# Reshaping a minibinder's interface with a DUF5071 protein

The binder covered a surface of a DUF5071 domain-containing protein from Alphaproteobacteria, where two helical stretches and a loop presented hydrophobic side chains among polar and charged ones.

Target sequence: MTQEAVSRLCRIVPVLSDQLGPAQLDAAVRLLDALVHPLSSDDIRALMRLLPREGDLAHGLNWTILHAIEASPDWPLWDTLEDRESERVRIFLVRLANDGCHPPWERGEG

Starting minibinder, 76 residues: MSVLELIERAARRLAEEDPENRELLEALVSVIRRERDGNRAIYEVSPRLPALVLFRIVERAKRDGGVESSSVMAYL

The two are predicted to dock like this:
Amino acid sequence: MTQEAVSRLCRIVPVLSDQLGPAQLDAAVRLLDALVHPLSSDDIRALMRLLPREGDLAHGLNWTILHAIEASPDWPLWDTLEDRESERVRIFLVRLANDGCHPPWERGEG
Amino acid sequence: MSVLELIERAARRLAEEDPENRELLEALVSVIRRERDGNRAIYEVSPRLPALVLFRIVERAKRDGGVESSSVMAYL
Repeated sequence: MTQEAVSRLCRIVPVLSDQLGPAQLDAAVRLLDALVHPLSSDDIRALMRLLPREGDLAHGLNWTILHAIEASPDWPLWDTLEDRESERVRIFLVRLANDGCHPPWERGEG
Repeated sequence: MSVLELIERAARRLAEEDPENRELLEALVSVIRRERDGNRAIYEVSPRLPALVLFRIVERAKRDGGVESSSVMAYL
């Protein structure tokens, strides 16, 4: 079950980007400020889909989402991090590695 | 100049311009300077900064050193 703020955010912006209009940006900021922490696994999965795929910072909102995800006790969700062709996945993996966390498939499971 | 050095420079300059976020920006500079023990201390400070401030750090780092946004995102 995803929380209301996450569901609403996904509805108004299918993907966050630097090209959001001012009204969309304002709505996204308000919904991100309304997030209830810690995020559930369902919240994490939904928010990861909103992250830009390449080079786009979404006016900095990508960090709001990254930080909220990483603060959850359910993180890391390794099954969300299998597609290394995704820039967002690679960023999470580098950040996890910098924090000393490595995926199970690198530790001999795969 | 490394990505971390570019982030440190940007944070120092923004601290001079943004009194509301000065304390956190100075904390970020401080942990970057001590980060030789790992990146964990940076990840304890960066989430406390407003997203717009983090975005401005990237803009300055890209301008000053030509680095990619994703390289900066790996540290903040």

Every structure and binding outcome here came from computation, not from experiment. Each step changed binder residues in the reference, meaning the best design so far. Residues belong to the binder unless marked as the target's.

## 1. Arg40 and Ser69

Changing Arg40 to His and Ser69 to Lys left predicted binding about the same. In helix 3, His40 hydrogen-bonded to target Asp99 but lacked arginine's salt bridge. In helix 5, Lys69 added a hydrogen bond to the backbone of target Gly55. Loss and gain may have cancelled, and neither change was kept.

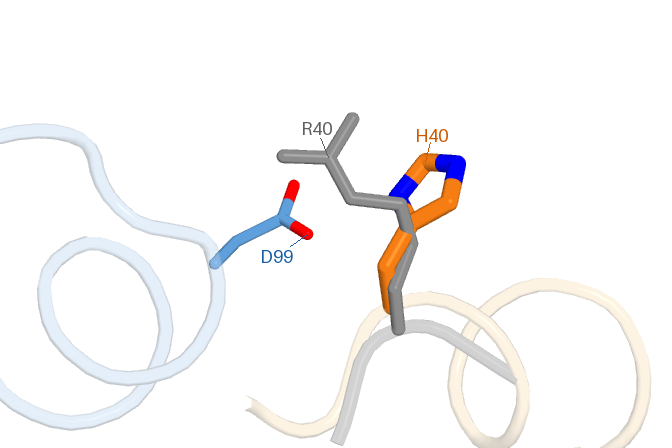
Arg40 to His beside target Asp99, with the old side chain gray, the new one orange and the target blue. Each close-up shows one of several predicted models, with close polar atoms joined by dashes; the text counts only contacts that most of the models share.

## 2. Leu54, Phe55 and Tyr75

Leu54 to Glu, Phe55 to Gly and Tyr75 to Lys made a far poorer predicted binder. The variant could not be placed reliably. Leu54 and Phe55, in helix 4, had covered target Trp63 and Leu57, so lost hydrophobic packing was a plausible cause.

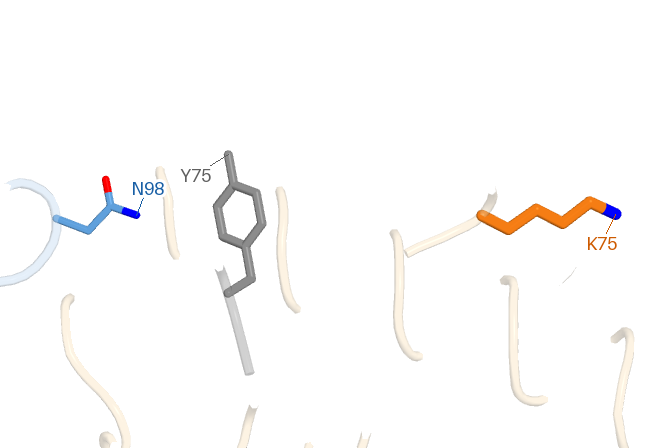
Tyr75 to Lys near target Asn98, with the variant overlaid on the earlier pose.

## 3. Asn39

The predicted effect of Asn39 to Tyr was positive, and this variant became the reference. The helix 3 position gave up its hydrogen bond to target Asn98 but still lay against that residue. Perhaps the broad ring offered a better packing surface.

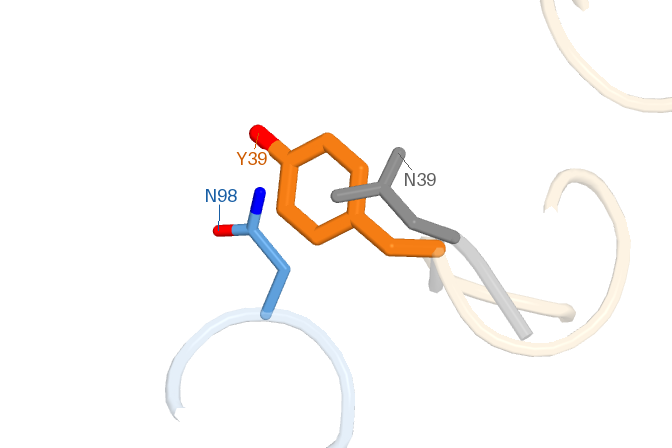
Asn39 to Tyr beside target Asn98.

## 4. Met73 and Ala74

With Met73 to Trp and Ala74 to Tyr, the design underperformed badly in silico. No dependable pose emerged. In helix 5, Met73 had nestled among target Leu57, Asn62, Trp63 and Ile91, while Ala74 met target Val94. Two bulky rings may have crowded this area.

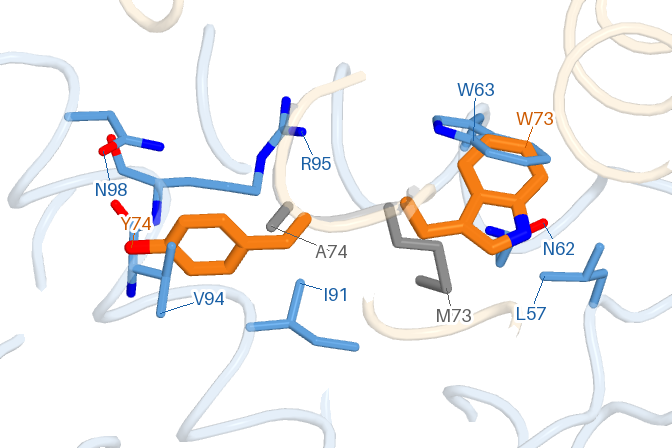
Met73 to Trp and Ala74 to Tyr, overlaid on the earlier pose near target Trp63, Ile91 and Val94.

## 5. Tyr43, Pro47 and Ser69

A variant combining Tyr43 to Trp, Pro47 to Leu and Ser69 to Tyr was predicted to bind worse. In helix 3, Trp43 lost tyrosine's hydrogen bond to target Asn98, while Leu47 still touched target His67. Tyr69 gained hydrogen bonds to target Gly55 and Glu87, so extra bonds did not guarantee improvement.

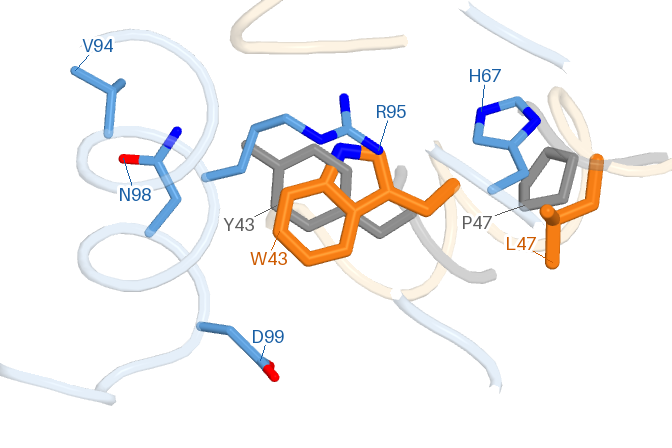
Tyr43 to Trp and Pro47 to Leu near target His67, Arg95 and Asn98.

## 6. Tyr43, Met73 and Tyr75

Tyr43 to Trp, Met73 to Thr and Tyr75 to His had a strongly negative predicted effect. The binder's placement became uncertain. Short, polar threonine probably could not fill methionine's space, although the other changes may have contributed.

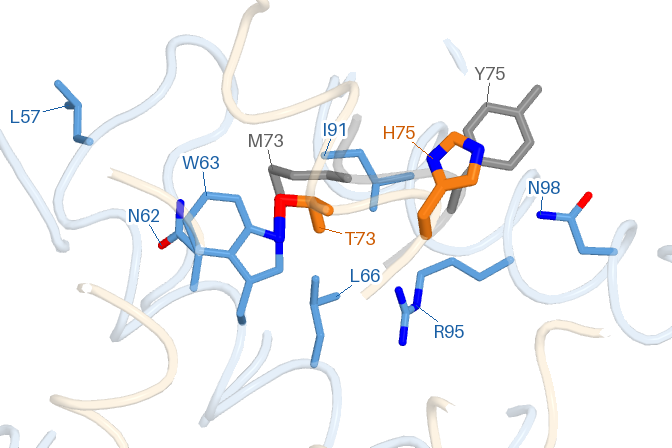
Met73 to Thr and Tyr75 to His near target Trp63, Ile91 and Asn98.

## 7. Pro47, Phe55 and Ser70

Together, Pro47 to Lys, Phe55 to Tyr and Ser70 to Ala outperformed the reference in silico, and all were carried forward. Tyr55 still lay along the target's loop, and its hydroxyl allowed a hydrogen bond to target Asp18. Lys47 and Ala70 kept their predecessors' partners, while Tyr43 switched its hydrogen bond from target Asn98 to target Glu70. No single change could be credited.

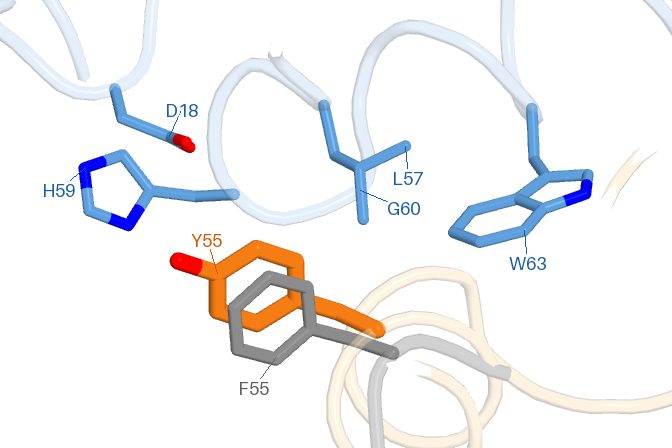
Phe55 to Tyr with target Asp18, Leu57, His59 and Gly60.

## 8. Tyr39, Tyr43 and Leu76

Tyr39 to Phe, Tyr43 to Arg and Leu76 to Ala produced a much poorer predicted binder. Arg43 left target Glu70 for a salt bridge with target Asp99, but came near target Arg95, which may have repelled it. Phe39 and the terminal Ala76 preserved the earlier contacts.

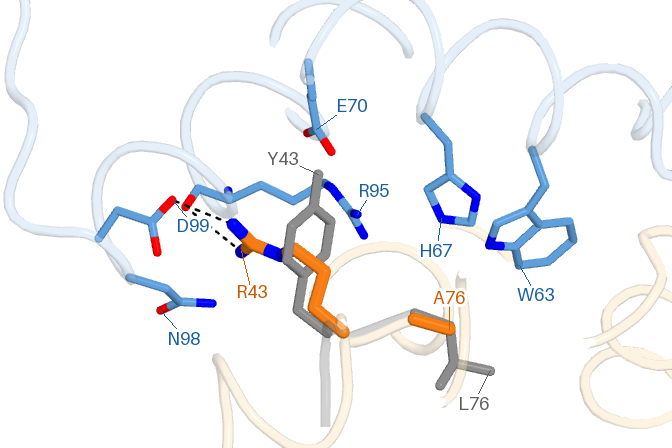
Tyr43 to Arg and Leu76 to Ala near target Trp63, Glu70, Arg95 and Asp99.

## 9. Ala74

The predicted effect of Ala74 to Met was neutral, so alanine stayed. Both residues touched target Val94 and hydrogen-bonded through their backbone to target Asn98. The longer side chain found no new partner.

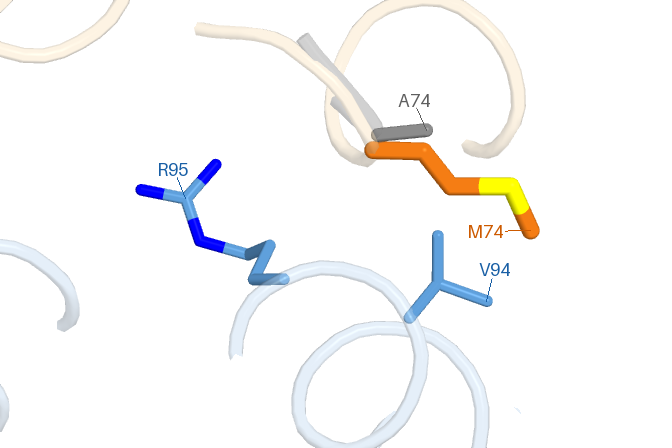
Ala74 to Met beside target Val94 and Arg95.

## 10. Tyr39 and Lys47

After Tyr39 to His and Lys47 to Glu, the design was predicted to bind worse. Both positions kept their partners, but the hydrogen bonds from Tyr43 to target Glu70 and from Tyr55 to target Asp18 disappeared. A negative charge on helix 3 may have been unwelcome near the target's glutamate.

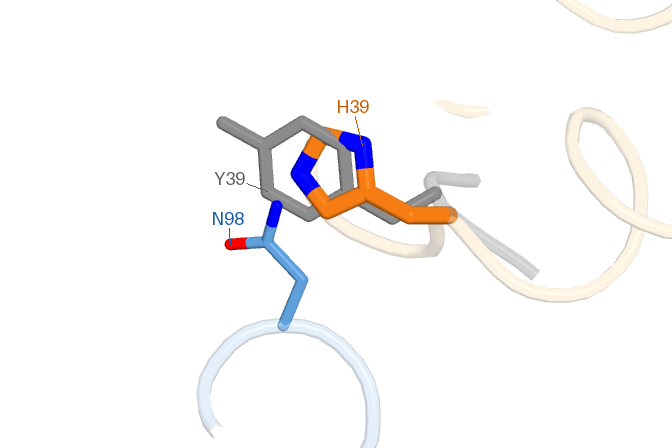
Tyr39 to His beside target Asn98.

## 11. Tyr39, Tyr55 and Val58

The combination of Tyr39 to Arg, Tyr55 to Glu and Val58 to Glu greatly underperformed in silico. Glu55 only grazed the loop that tyrosine had covered, and Glu58, also in helix 4, put a carboxylate against target Trp63. Replacing nonpolar packing with charges that prefer water was probably costly.

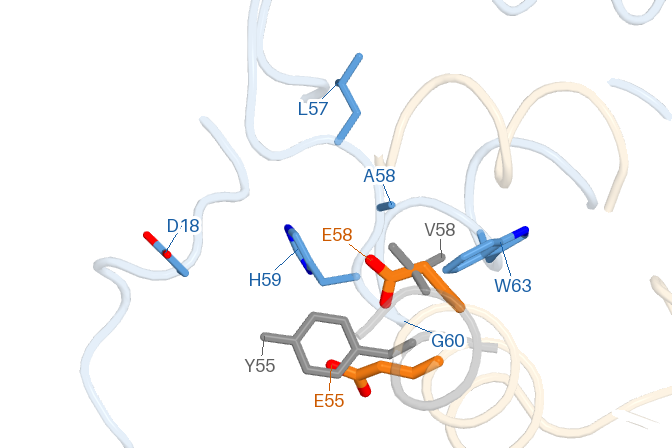
Tyr55 to Glu and Val58 to Glu near target Leu57, His59 and Trp63.

## 12. Leu52 and Leu54

For Leu52 to Gly with Leu54 to Arg, the predicted effect was sharply negative. Arg54 still met target Trp63, but brought charge to a hydrophobic contact. Leu52 had hardly reached the target, so any harm from glycine may have come through destabilizing helix 4.

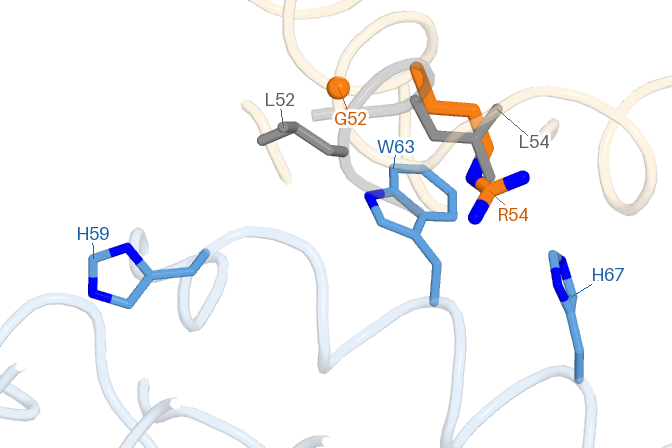
Leu54 to Arg and Leu52 to Gly near target His59, Trp63 and His67.

## 13. Tyr39, Lys47 and Tyr55

Reverting Tyr39 to Asn, Lys47 to Pro and Tyr55 to Phe gave a far poorer predicted binder. Asn39 and Tyr43 regained hydrogen bonds to target Asn98, while those to target Asp18 and Glu70 vanished. Only Ala70 still differed from the start, suggesting that it could not account for the earlier gains alone.

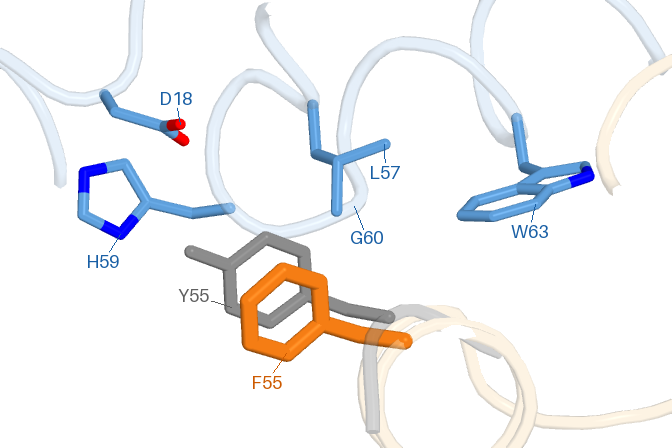
Tyr55 to Phe with target Asp18, Leu57 and His59.

## 14. Tyr39, Tyr55 and Met73

A design with Tyr39 to Arg, Tyr55 to Trp and Met73 to Ile was predicted to bind much worse. Of tyrosine's partners, Trp55 retained only target Leu57. Ile73 lost touch with target Asn62 and Leu66, perhaps because its branched side chain lacked methionine's reach.

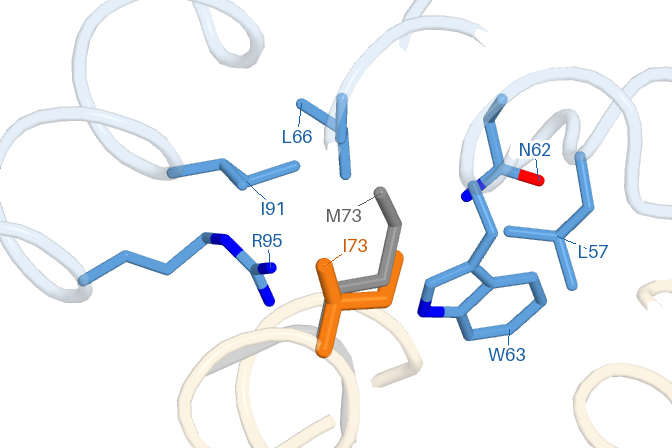
Met73 to Ile among target Asn62, Trp63, Leu66 and Ile91.

## 15. Ala51, Tyr55 and Met73

Ala51 to Leu, Tyr55 to Trp and Met73 to Ile together underperformed in silico. In helix 4, Leu51 rested on target Gly60 as alanine had. Trp55 again lost the bond to target Asp18, and Ile73 again missed target Asn62, casting suspicion on this shared pair without separating them.

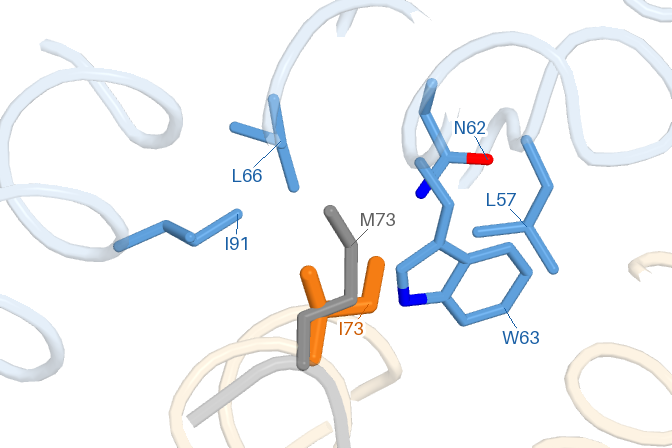
Met73 to Ile with target Leu57, Asn62 and Ile91.

## 16. Val58 and Ala74

Val58 to Ala and Ala74 to Val yielded a better predicted binder, which became the reference. Val74 reached target Ile91 as well as target Val94, plausibly tightening the hydrophobic packing. Ala58 kept target Trp63 but released target Leu57, and Tyr55 lost its bond to target Asp18. Neither change was tested alone.

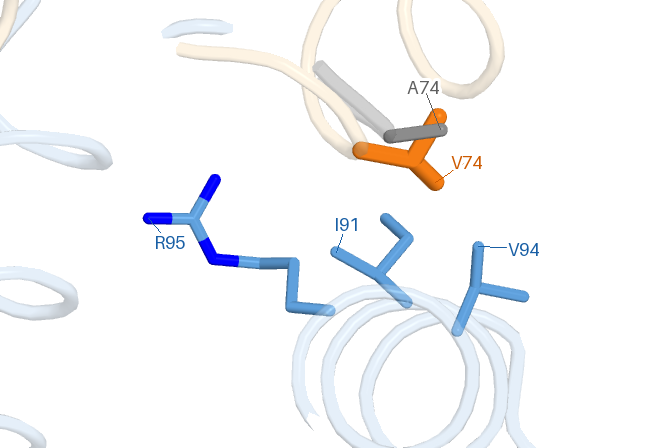
Ala74 to Val beside target Ile91, Val94 and Arg95.

## 17. Leu54, Tyr55 and Met73

The predicted effect of Leu54 to Phe, Tyr55 to Phe and Met73 to Trp was strongly negative. Phe54 and Trp73 touched more of the target, yet Tyr43 parted from target Glu70 and Ala58 from target Trp63. The larger rings may have pushed other parts of the interface out of place.

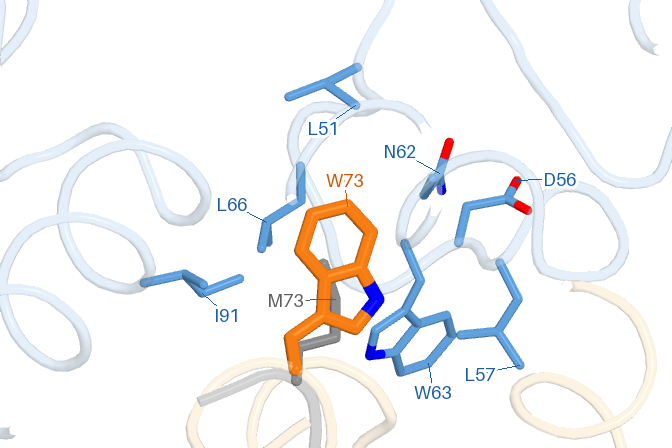
Met73 to Trp among target Leu57, Asn62, Trp63, Leu66 and Ile91.

## 18. Tyr55

With Tyr55 to Gln, the design was predicted to bind about as well, and tyrosine was retained. Glutamine lost contact with target Gly60 but still lay against target Leu57 and His59, suggesting that an aromatic ring was not essential here.

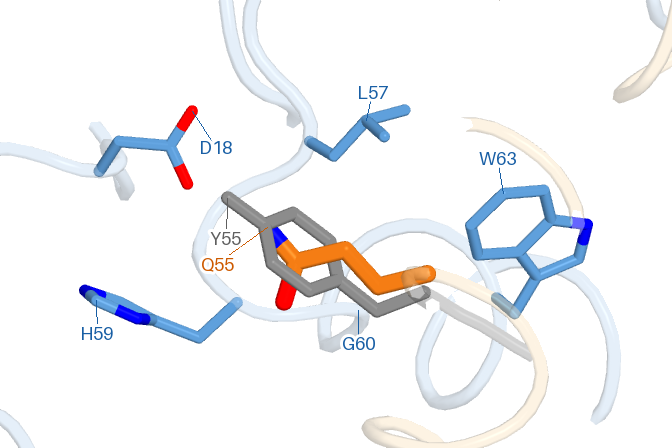
Tyr55 to Gln near target Leu57, His59 and Gly60.

## 19. Val74

Val74 to Trp made a poorer predicted binder. Tryptophan kept the packing against target Ile91 and Val94 and the backbone bond to target Asn98, so the contacts did not explain the decline.

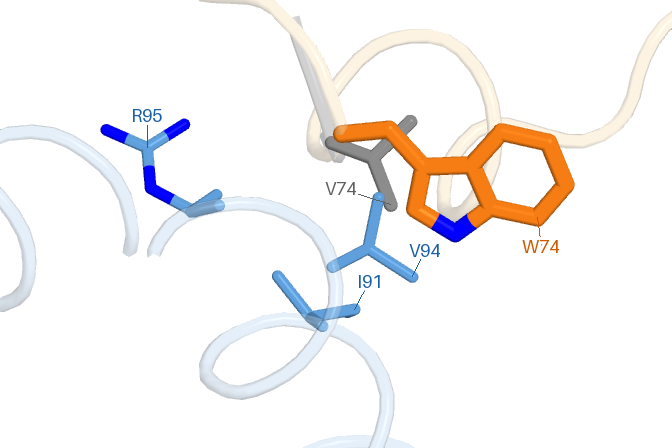
Val74 to Trp beside target Ile91, Val94 and Arg95.

## What the predictions favored

The best design came from step 16 and was predicted to bind far better than the start, with a confidently modelled interface. It carried Asn39 to Tyr, Pro47 to Lys, Phe55 to Tyr, Val58 to Ala, Ser70 to Ala and Ala74 to Val.

Final sequence: MSVLELIERAARRLAEEDPENRELLEALVSVIRRERDGYRAIYEVSKRLPALVLYRIAERAKRDGGVESASVMVYL

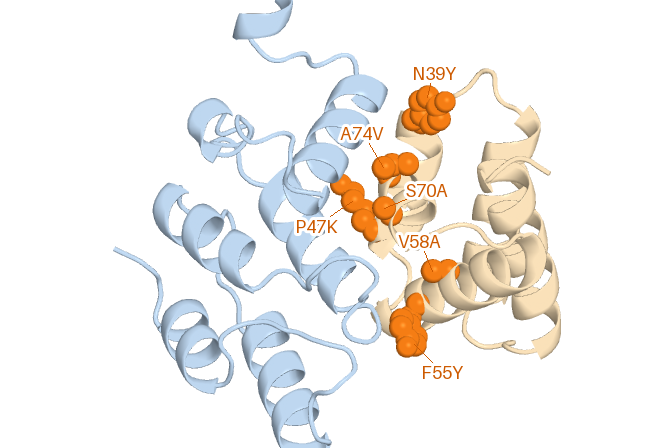
The final complex, with the target pale blue, the binder pale orange and side chains that differ from the start as orange spheres.

At the center, the predictions favored moderately sized nonpolar side chains: Leu54 and Ala58 on target Trp63, flexible Met73 among target Leu57, Asn62 and Ile91, and compact Val74 against target Ile91 and Val94.

Around that core, they favored Tyr39 on target Asn98, Tyr43 bonded to target Glu70, and Lys47 against target His67. Position 55 accepted either tyrosine or glutamine, both polar but uncharged, along the target's loop.

The predictions argued against tryptophan at 74, charges at 54, 55 or 58, and replacing Tyr43 or Met73. Only the first of these warnings rested on a change tested alone; the others were inferred from combinations.